# Designing an antibody against a DUF1653 protein

The target is a DUF1653 domain-containing protein from Arcobacteraceae: MKEKNLKLYHEYTHYKNLMTYIPINYCKIQKDDIWIDAVIYEADDKSLYVRSTQEFIEKFNLKK

The starting antibody Fv is: VH: EVQLVESGGGLVQPGGSLRLSCAASGFTVSDYLIHWVRKAPGKGLEWVARILLEGGSIRYADSVKGRFTISADTSKNTAYLQMNSLRAEDTAVYYCSRGGKYYPGIFAYWGQGTLVTVSS VL: DIQMTQSPSSLSASVGDRVTITCRASQDIDFYLAWYQEKPGKAPKLLIYSADSLESGVPSRFSGSRSGTDFTLTISSLQPEDFATYYCQQYLGFLPTFGQGTKVEIK

Modelled complex:
């Protein structure tokens, strides 16, 4: 059920700073020869960031 | 079968307005990213706007921001592009497109296009 | 903004020729690149996504490849129906952008 909870191009709110972010693309990041599922997301100022998918789901809430 | 049909194009003077429609069938318009893309005479493709109705983003190209408004009506399964303060450089064939299921940022399905001519 | 530069702007080739079109991104876009075919009077059609993945229903003579920020669309044996303009498009960033297009004409 993990992947079904992340909705690309939907607006999310960060749990702490309450700013809006939009996940745009799935990707993978490599740590110690292990590939981890990750997401590329966009901030209001058009900057792109990457986090693991799990961390994004934990710290961002789908904006109603 | 997924289909998109644009309408509402025509001849308009600079400063005028037009509303384009994109009638969708074979899918529910609120479930997918809907784009407008245009092709001016002698020019390439240019992305114009996108909408995702259900909790999603609306975005515009800088060239149309403040003048164009994208919207959708789920009861008619139709997306719209309201174009105000039209300029000669807005002359183009306007396409609507649906994003891919797994890759919403690509243009997976396209309509036939509708011509907008802005001329005195 | 991420700019996409296509080359050549146009080319002429014969049926059966191998045709190569290139597209360069102004920054690293990983594999977030698509290719489209546009014929006169018709809507564009998606050919390739993820740089090298062939869209369903597209003939196997079309292929895509990536080397760094350089992307290539190849038609292994040009057919009469391949006379068209081809566009690359990046989808990494906030704003999708297209290359300026490559017109393929049959001699």
């Amino acid at each position: 059920m993990k992947e079904k909870n992340l909705k690309l191009y939907h607006e999310y709110t960060h749990y702490k700073n309450l700013m809006t972010y939009i996940p745009i693309n799935y990707c993978k990041i490599q740590k110690d020869d292990i590939w981890i599922d990750a997401v590329i997301y966009e901030a209001d100022d058009k900057s792109l960031y990457v986090r693991s998918t799990q961390e994004f789901i934990e710290k961002f809430n789908l904006k109603k | 079968e997924v289909q998109l049909v644009e309408s509402g194009g025509g001849l308009v003077q600079p400063g005028g307005s037009l509303r384009l429609s994109c009638a969708a069938s074979g899918f529910t318009v609120s479930d997918y990213l809907i784009h407008w893309v245009r092709k001016a005479p002698g020019k390439g493709l240019e992305w114009v706007a996108r909408i995702l109705l259900e909790g999603g983003s609306i975005r515009y190209a800088d060239s149309v921001k403040g003048r164009f408004t994208i919207s959708a009506d789920t009861s008619k399964n139709t997306a719209y592009l309201q174009m105000n303060s039209l300029r000669a450089e807005d002359t183009a064939v306007y396409y609507c497109s649906r994003g891919g299921k797994y890759y919403p940022g690509i243009f997976a399905y396209w309509g036939q296009g509708t011509l907008v001519t802005v001329s005195s | 903004d991420i700019q996409m530069t296509q080359s050549p702007s146009s080319l002429s080739a014969s049926v059966g020729d191998r045709v190569t079109i290139t597209c360069r991104a102004s920054q690293d876009i990983d594999f977030y690149l698509a290719w489209y075919q546009e014929k006169p009077g018709k809507a564009p059609k998606l050919l390739i996504y993820s740089a090298d993945s062939l869209e369903s229903g597209v003939p196997s003579r079309f292929s895509g490849s990536r080397s760094g920020t350089d992307f290539t669309l190849t038609i292994s044996s040009l057919q009469p129906e391949d006379f068209a303009t081809y566009y690359c498009q990046q989808y990494l960033g906030f704003l999708p952008t297209f290359g300026q297009g490559t017109k393929v004409e049959i001699k």

Numbering is sequential along each chain. Antibody residues carry VH or VL, and unprefixed residues belong to the target.

The site combines a loop, Leu8 to Glu11, with strands bearing Ile22, Ile24, Asn25, Ile40, Glu42 and Leu48. Initially, VH surrounds Tyr9 while VL meets the strands. Each design is compared with the reference, the best design so far, which changes only where stated. All structures and binding effects are computed and would need confirming by experiment.

## 1. What does VH Leu52Arg + Glu54Asp + Gly55Ser + Tyr102Trp do?

Result: The predicted effect is negative, and no reliable binding arrangement emerges. In the reference, VH Leu52 rests against Tyr9 and His10, while VH Glu54 and Gly55 make backbone hydrogen bonds to His10 and Glu11. A long, charged arginine may disturb this fit, but no mutation is isolated.

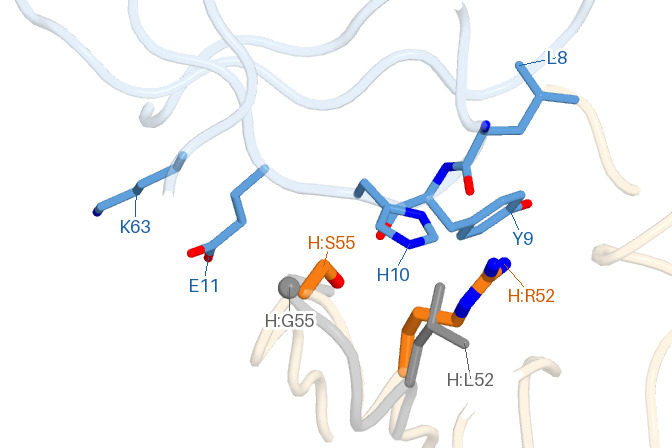
VH Leu52Arg and Gly55Ser overlaid on the reference pose near Tyr9, His10 and Glu11, with old side chains gray, new ones orange and target residues blue. Here and below, any dashes link polar atoms that lie close in one sampled model; the text goes by what most predictions agree on, which may be fewer bonds.

## 2. How does VL Phe94Leu fare?

Result: The predicted effect is positive, making this the reference. In CDR-L3, phenylalanine lay against Glu42 and Lys46. Leucine contacts Tyr9, Ile22, Ile24 and Glu42, adding a backbone hydrogen bond to Glu42, so the gain may come from covering a hydrophobic patch. VH Lys65 also loses a like-charge encounter with Lys46.

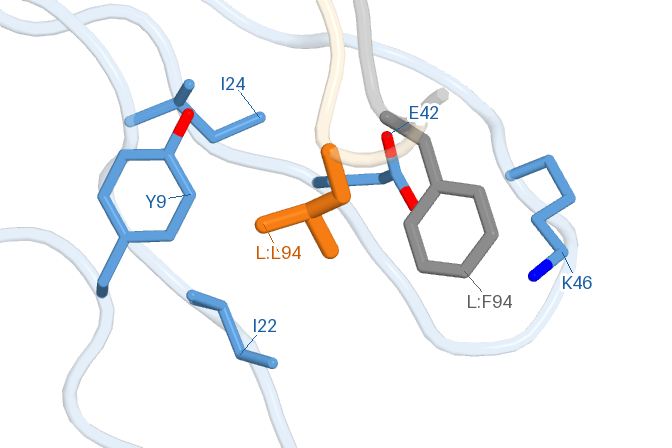
VL Phe94Leu with Tyr9, Ile22, Ile24, Glu42 and Lys46.

## 3. What follows from VH Arg50Glu?

Result: A strongly negative effect is predicted, with no dependable pose. This CDR-H2 arginine leaned on Tyr9, and a shorter, negatively charged side chain is probably a poor partner for that ring.

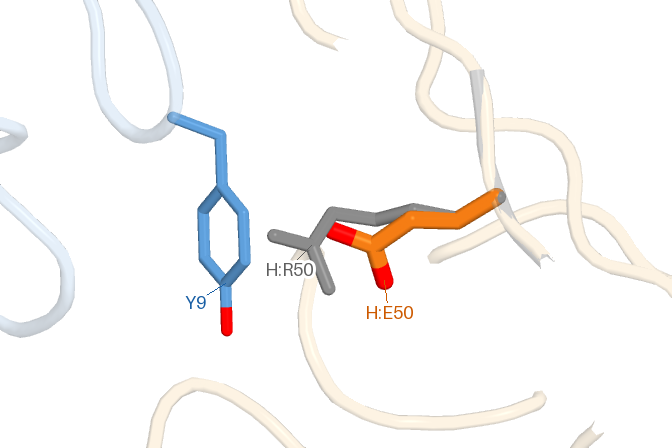
VH Arg50Glu overlaid on the reference pose beside Tyr9.

## 4. What does VH Arg50His do?

Result: This design has a positive predicted effect and becomes the reference. Histidine keeps the Tyr9 contact, and VH Ser57 now nestles against Tyr9 too. A compact, mostly neutral ring may suit this spot better than either charge.

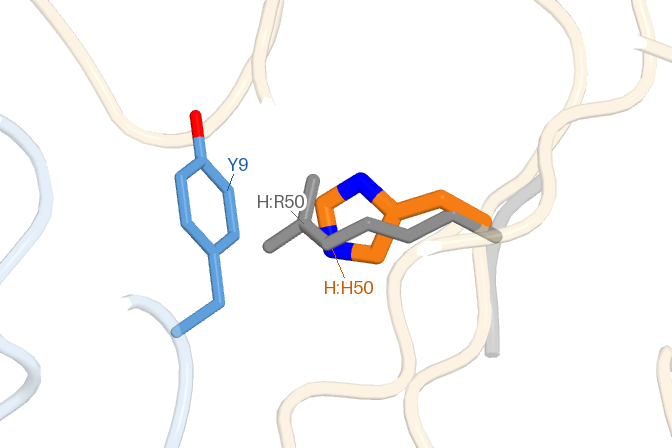
VH Arg50His beside Tyr9.

## 5. How does VH Leu33Phe + Leu53Pro fare?

Result: The predicted effect is strongly negative, and the docking becomes uncertain. VH Leu33 in CDR-H1 sat against Tyr9, while VH Leu53 only grazed His10. Phenylalanine might crowd Tyr9, or proline might distort CDR-H2.

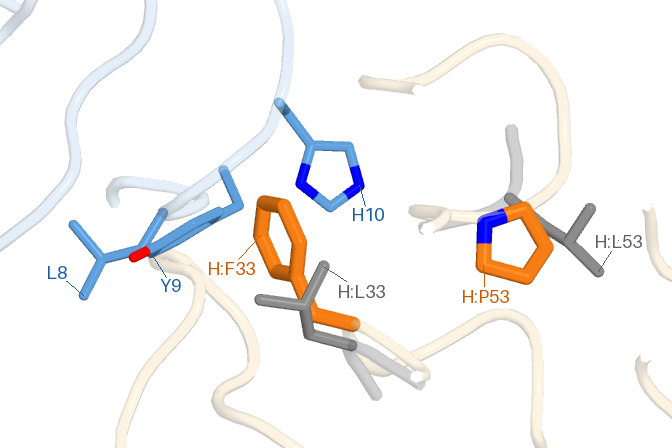
VH Leu33Phe + Leu53Pro overlaid on the reference pose near Leu8, Tyr9 and His10.

## 6. What happens with VL Tyr32Ala?

Result: The mutation has a large negative predicted effect. This CDR-L1 tyrosine covered Asn25 and Ile40 and hydrogen-bonded to the Tyr26 backbone. Alanine hardly reaches Asn25, and VL Leu94 loses its bond to Glu42. The ring probably helps seat VL on the strands.

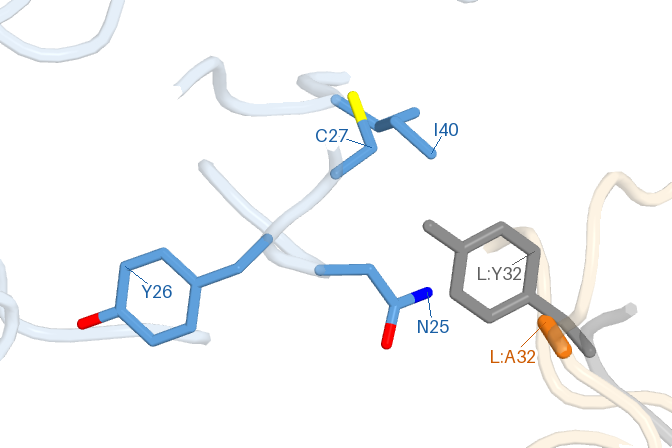
VL Tyr32Ala with Asn25, Tyr26 and Ile40.

## 7. What does VH Glu54Gln + Arg59Met do?

Result: The prediction is for a negative effect. VH position 54 skims His10 before and after, while methionine gives up arginine's faint contact with Ile22. Packing also disappears between VH Ser57 and Tyr9, and between VL Leu92 and Ile40, so the cost may be indirect.

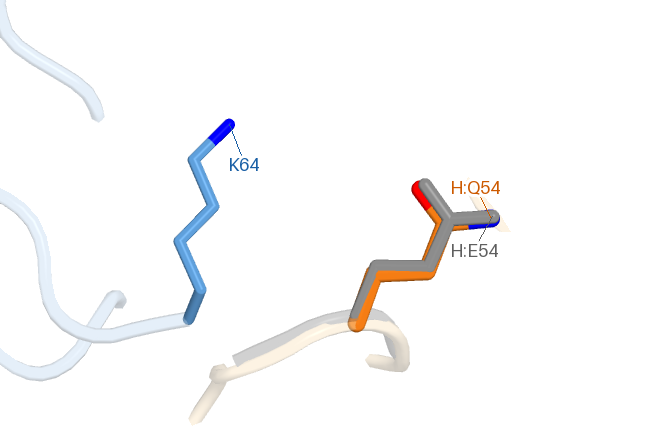
VH Glu54Gln with Lys64.

## 8. How does VL Tyr32Phe + Leu92Ile fare?

Result: The pair has a positive predicted effect and becomes the reference. VL Phe32 still covers Asn25 and Ile40 without the Tyr26 hydrogen bond, suggesting that the ring matters more than the hydroxyl. VL Ile92 keeps leucine's contacts with Asn25, Ile40 and Leu48.

Elsewhere, VH Arg59 gains a salt bridge to Glu11 and VH Glu54 a backbone bond to His10, while VH Gly55 loses its Glu11 bond and VL Leu94 stops packing against Glu42. Neither mutation can be credited alone.

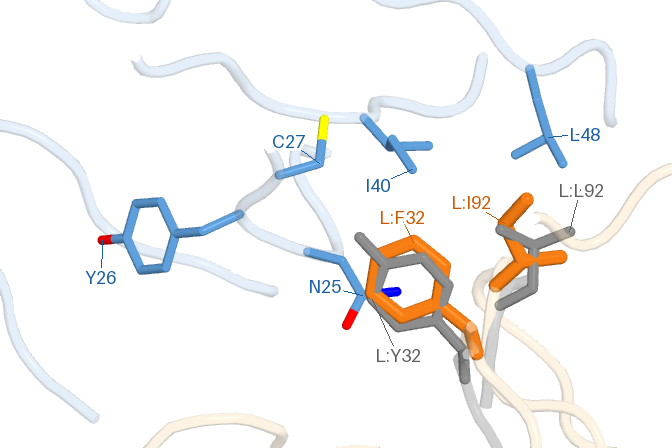
VL Tyr32Phe + Leu92Ile with Asn25, Ile40 and Leu48.

## 9. What follows from VH Glu54Thr + VL Ile92Met + VL Gly93Ile + VL Leu94Asp?

Result: Together, their predicted effect is strongly negative. VL Asp94 gives up leucine's hydrophobic contacts and puts a negative charge near Glu42, a likely penalty. VL Met92 loses the packing on Ile40 and Leu48, although VL Ile93 reaches Leu48 and VH Thr54 keeps the His10 bond. VH Arg59 switches from Glu11 to Glu42, and VL Asp1 loses its salt bridge to Lys46.

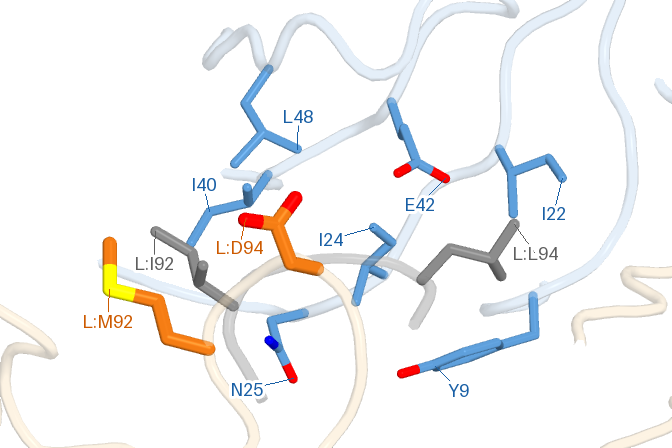
VL Ile92Met and Leu94Asp with Tyr9, Ile24, Ile40, Glu42 and Leu48.

## 10. What does VH Glu54Asp + VH Tyr102Glu + VH Tyr103Phe + VL Gly93Ala do?

Result: A positive effect is predicted, and all four mutations pass into the reference. VH Asp54 preserves the backbone bond to His10. The other three positions make only glancing contacts before and after, and VL Ile92 loses its bond to Asn25. The contacts do not explain the gain.

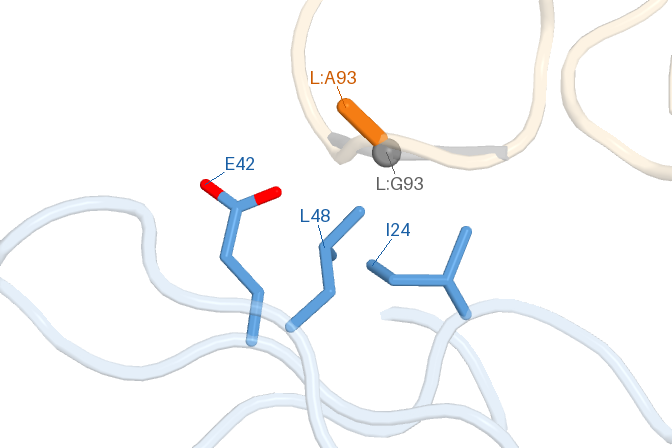
VL Gly93Ala with Ile24, Glu42 and Leu48.

## 11. What happens with VH Leu52Asp + VL Ile92Ser?

Result: The predicted effect is negative and large. VH Asp52 keeps His10 but loses Tyr9, and VL Ser92 no longer covers Ile40 and Leu48. New polar contacts, including a salt bridge from VH Asp54 to Lys7, apparently cannot replace the hydrophobic packing.

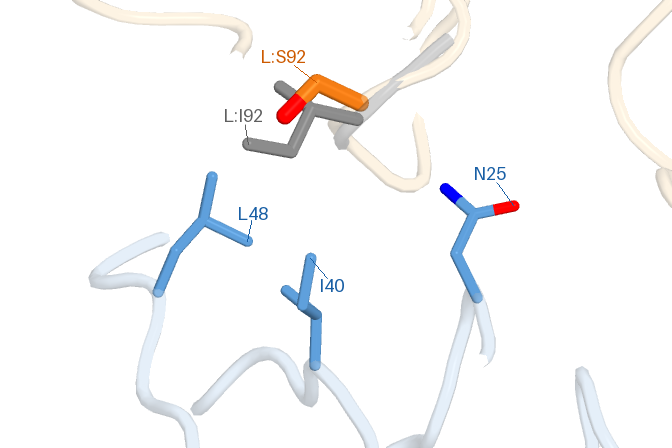
VL Ile92Ser with Asn25, Ile40 and Leu48.

## 12. How does VH Gly55Ser + VH Glu102Trp + VH Phe103Trp + VL Phe32Glu fare?

Result: The combination has a strongly negative predicted effect, with no credible pose. The three VH positions had only marginal contacts, whereas VL Phe32 covered Asn25 and Ile40. Replacing that ring with a charge is a plausible cause, though two bulky tryptophans could contribute.

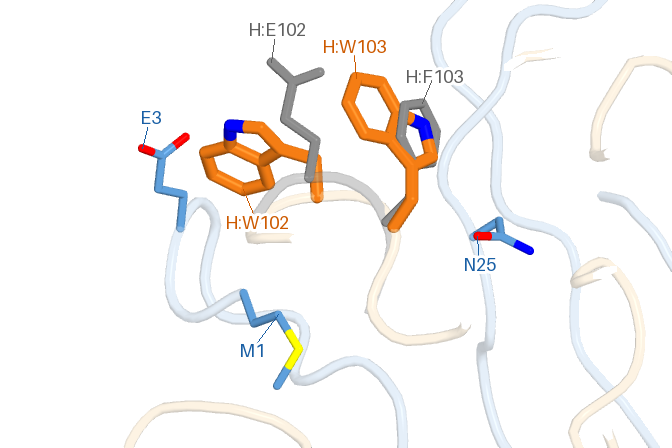
VH Glu102Trp and Phe103Trp overlaid on the reference pose with Met1, Glu3 and Asn25.

## 13. What does VH Gly105Leu do?

Result: Its predicted effect is strongly negative, and the complex cannot be placed with confidence. This CDR-H3 glycine just brushed Tyr9. There may be no room for a side chain, or the loop may need glycine's backbone flexibility.

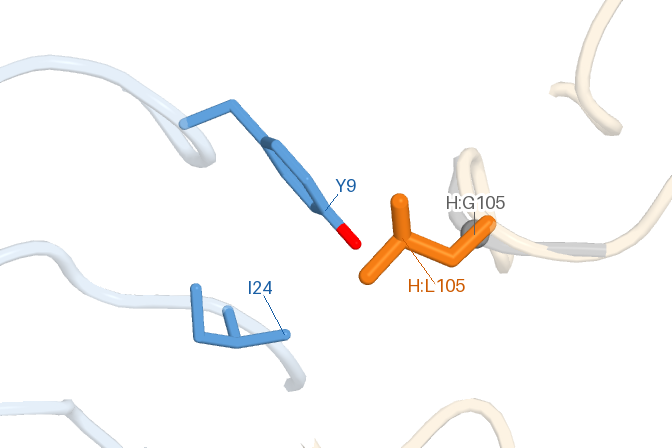
VH Gly105Leu overlaid on the reference pose near Tyr9 and Ile24.

## 14. What follows from VH Gly55Tyr + VL Leu94Phe?

Result: A large negative effect is predicted. VL Phe94 retains leucine's contacts, and VH Tyr55 reaches Lys64 where glycine grazed His10, so the contacts leave the drop unexplained. Design 2 also favored leucine over phenylalanine, but the tyrosine may share responsibility.

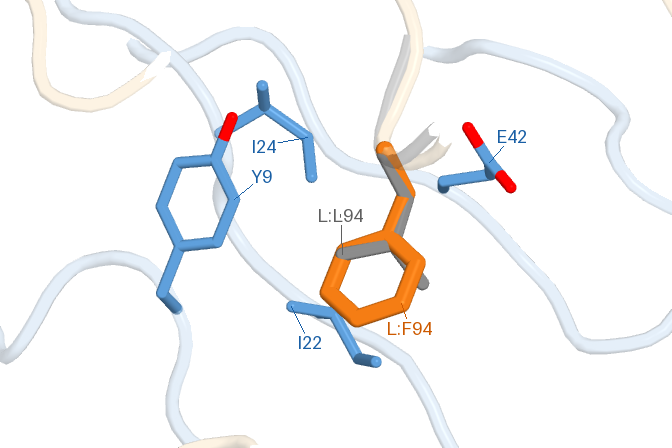
VL Leu94Phe with Tyr9, Ile22, Ile24 and Glu42.

## 15. What happens with VH Leu33Tyr + VH Ser57Leu + VH Phe103Gln + VL Leu94Arg?

Result: The predicted effect is strongly negative, leaving no trustworthy arrangement. VH Leu33, VH Ser57 and VL Leu94 all bordered Tyr9, and each becomes larger. Crowding, or a charge on the hydrophobic patch, could be responsible.

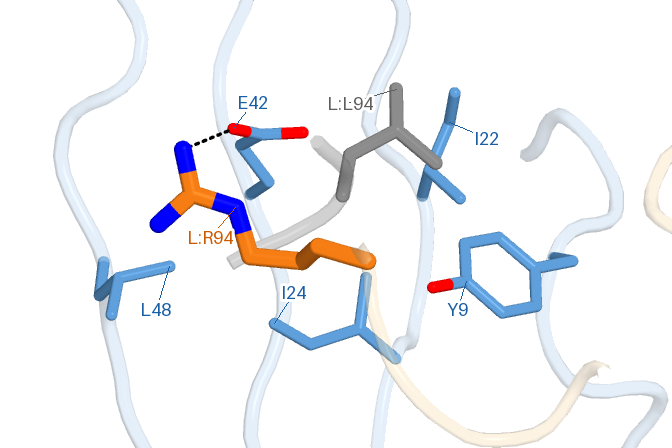
VL Leu94Arg with Tyr9, Ile22, Ile24 and Glu42.

## 16. How does VL Leu94Glu fare?

Result: This single mutation has a strongly negative predicted effect, and the pose is unresolved. Glutamate would bring a charge to where leucine met Tyr9, Ile22 and Ile24, and would probably repel Glu42, as aspartate appeared to in design 9.

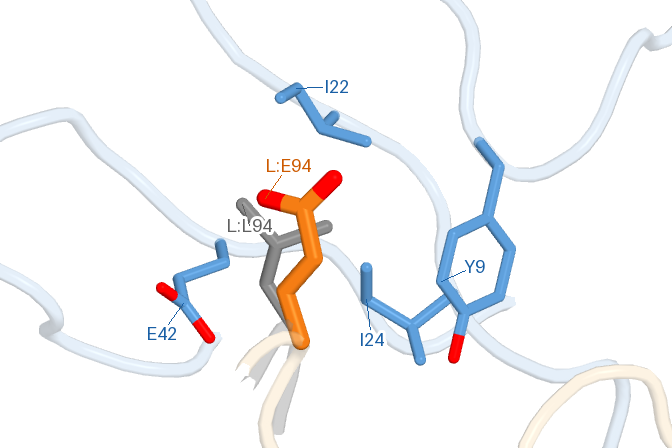
VL Leu94Glu overlaid on the reference pose with Tyr9, Ile22, Ile24 and Glu42.

## 17. What does VH Pro104Ile + VL Leu94Trp do?

Result: The effect is predicted to be strongly negative, with no convincing pose. VH Pro104 lay against Leu8 and Tyr9 and may have stiffened CDR-H3. Tryptophan may be too large for the space VL Leu94 filled, but the two effects cannot be separated.

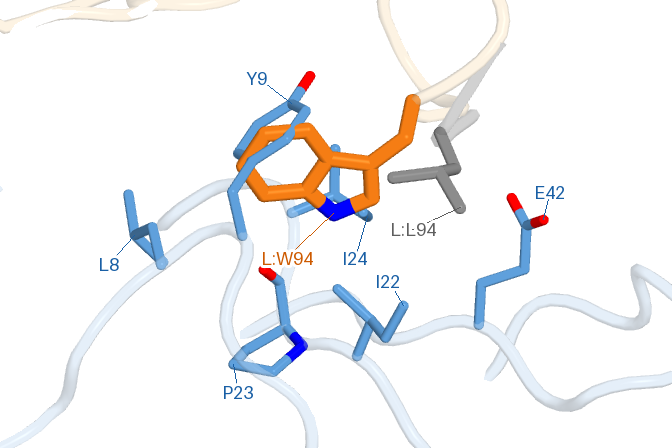
VL Leu94Trp overlaid on the reference pose with Tyr9, Ile22, Ile24 and Glu42.

## What this target wants from a binder

Design 10 is the best overall, with a confidently modelled interface and a large positive predicted effect relative to the start. It carries VH Arg50His + Glu54Asp + Tyr102Glu + Tyr103Phe and VL Tyr32Phe + Leu92Ile + Gly93Ala + Phe94Leu.

Its sequence is: VH: EVQLVESGGGLVQPGGSLRLSCAASGFTVSDYLIHWVRKAPGKGLEWVAHILLDGGSIRYADSVKGRFTISADTSKNTAYLQMNSLRAEDTAVYYCSRGGKEFPGIFAYWGQGTLVTVSS VL: DIQMTQSPSSLSASVGDRVTITCRASQDIDFFLAWYQEKPGKAPKLLIYSADSLESGVPSRFSGSRSGTDFTLTISSLQPEDFATYYCQQYIALLPTFGQGTKVEIK

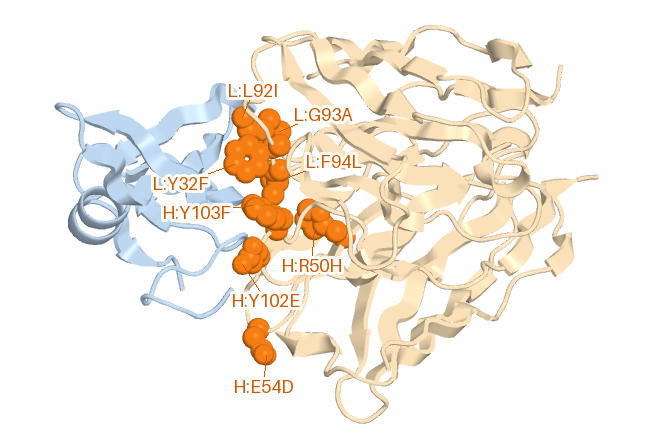
The final complex, with the target pale blue, the antibody pale orange and side chains that differ from the start as orange spheres.

The predictions favor a snug, largely uncharged enclosure for Tyr9, built from VH Leu33, His50, Leu52, Ser57 and Pro104, with glycine kept at VH 105. On the strands, they favor leucine at VL 94 against Tyr9, Ile22 and Ile24, an aromatic ring at VL 32 over Asn25 and Ile40, and a branched hydrophobic residue at VL 92 against Ile40 and Leu48.

Backbone hydrogen bonds to Tyr9, His10, Asn25 and Glu42 support this packing, as do salt bridges from VH Arg59 to Glu11 and from VL Asp1 to Lys46.

The predictions argue against acids at VH 50 or VL 94, removing the VL 32 ring, and enlarging VH 105. Combined mutations also caution, less directly, against extra bulk around Tyr9 and polar replacements at VH 52 or VL 92.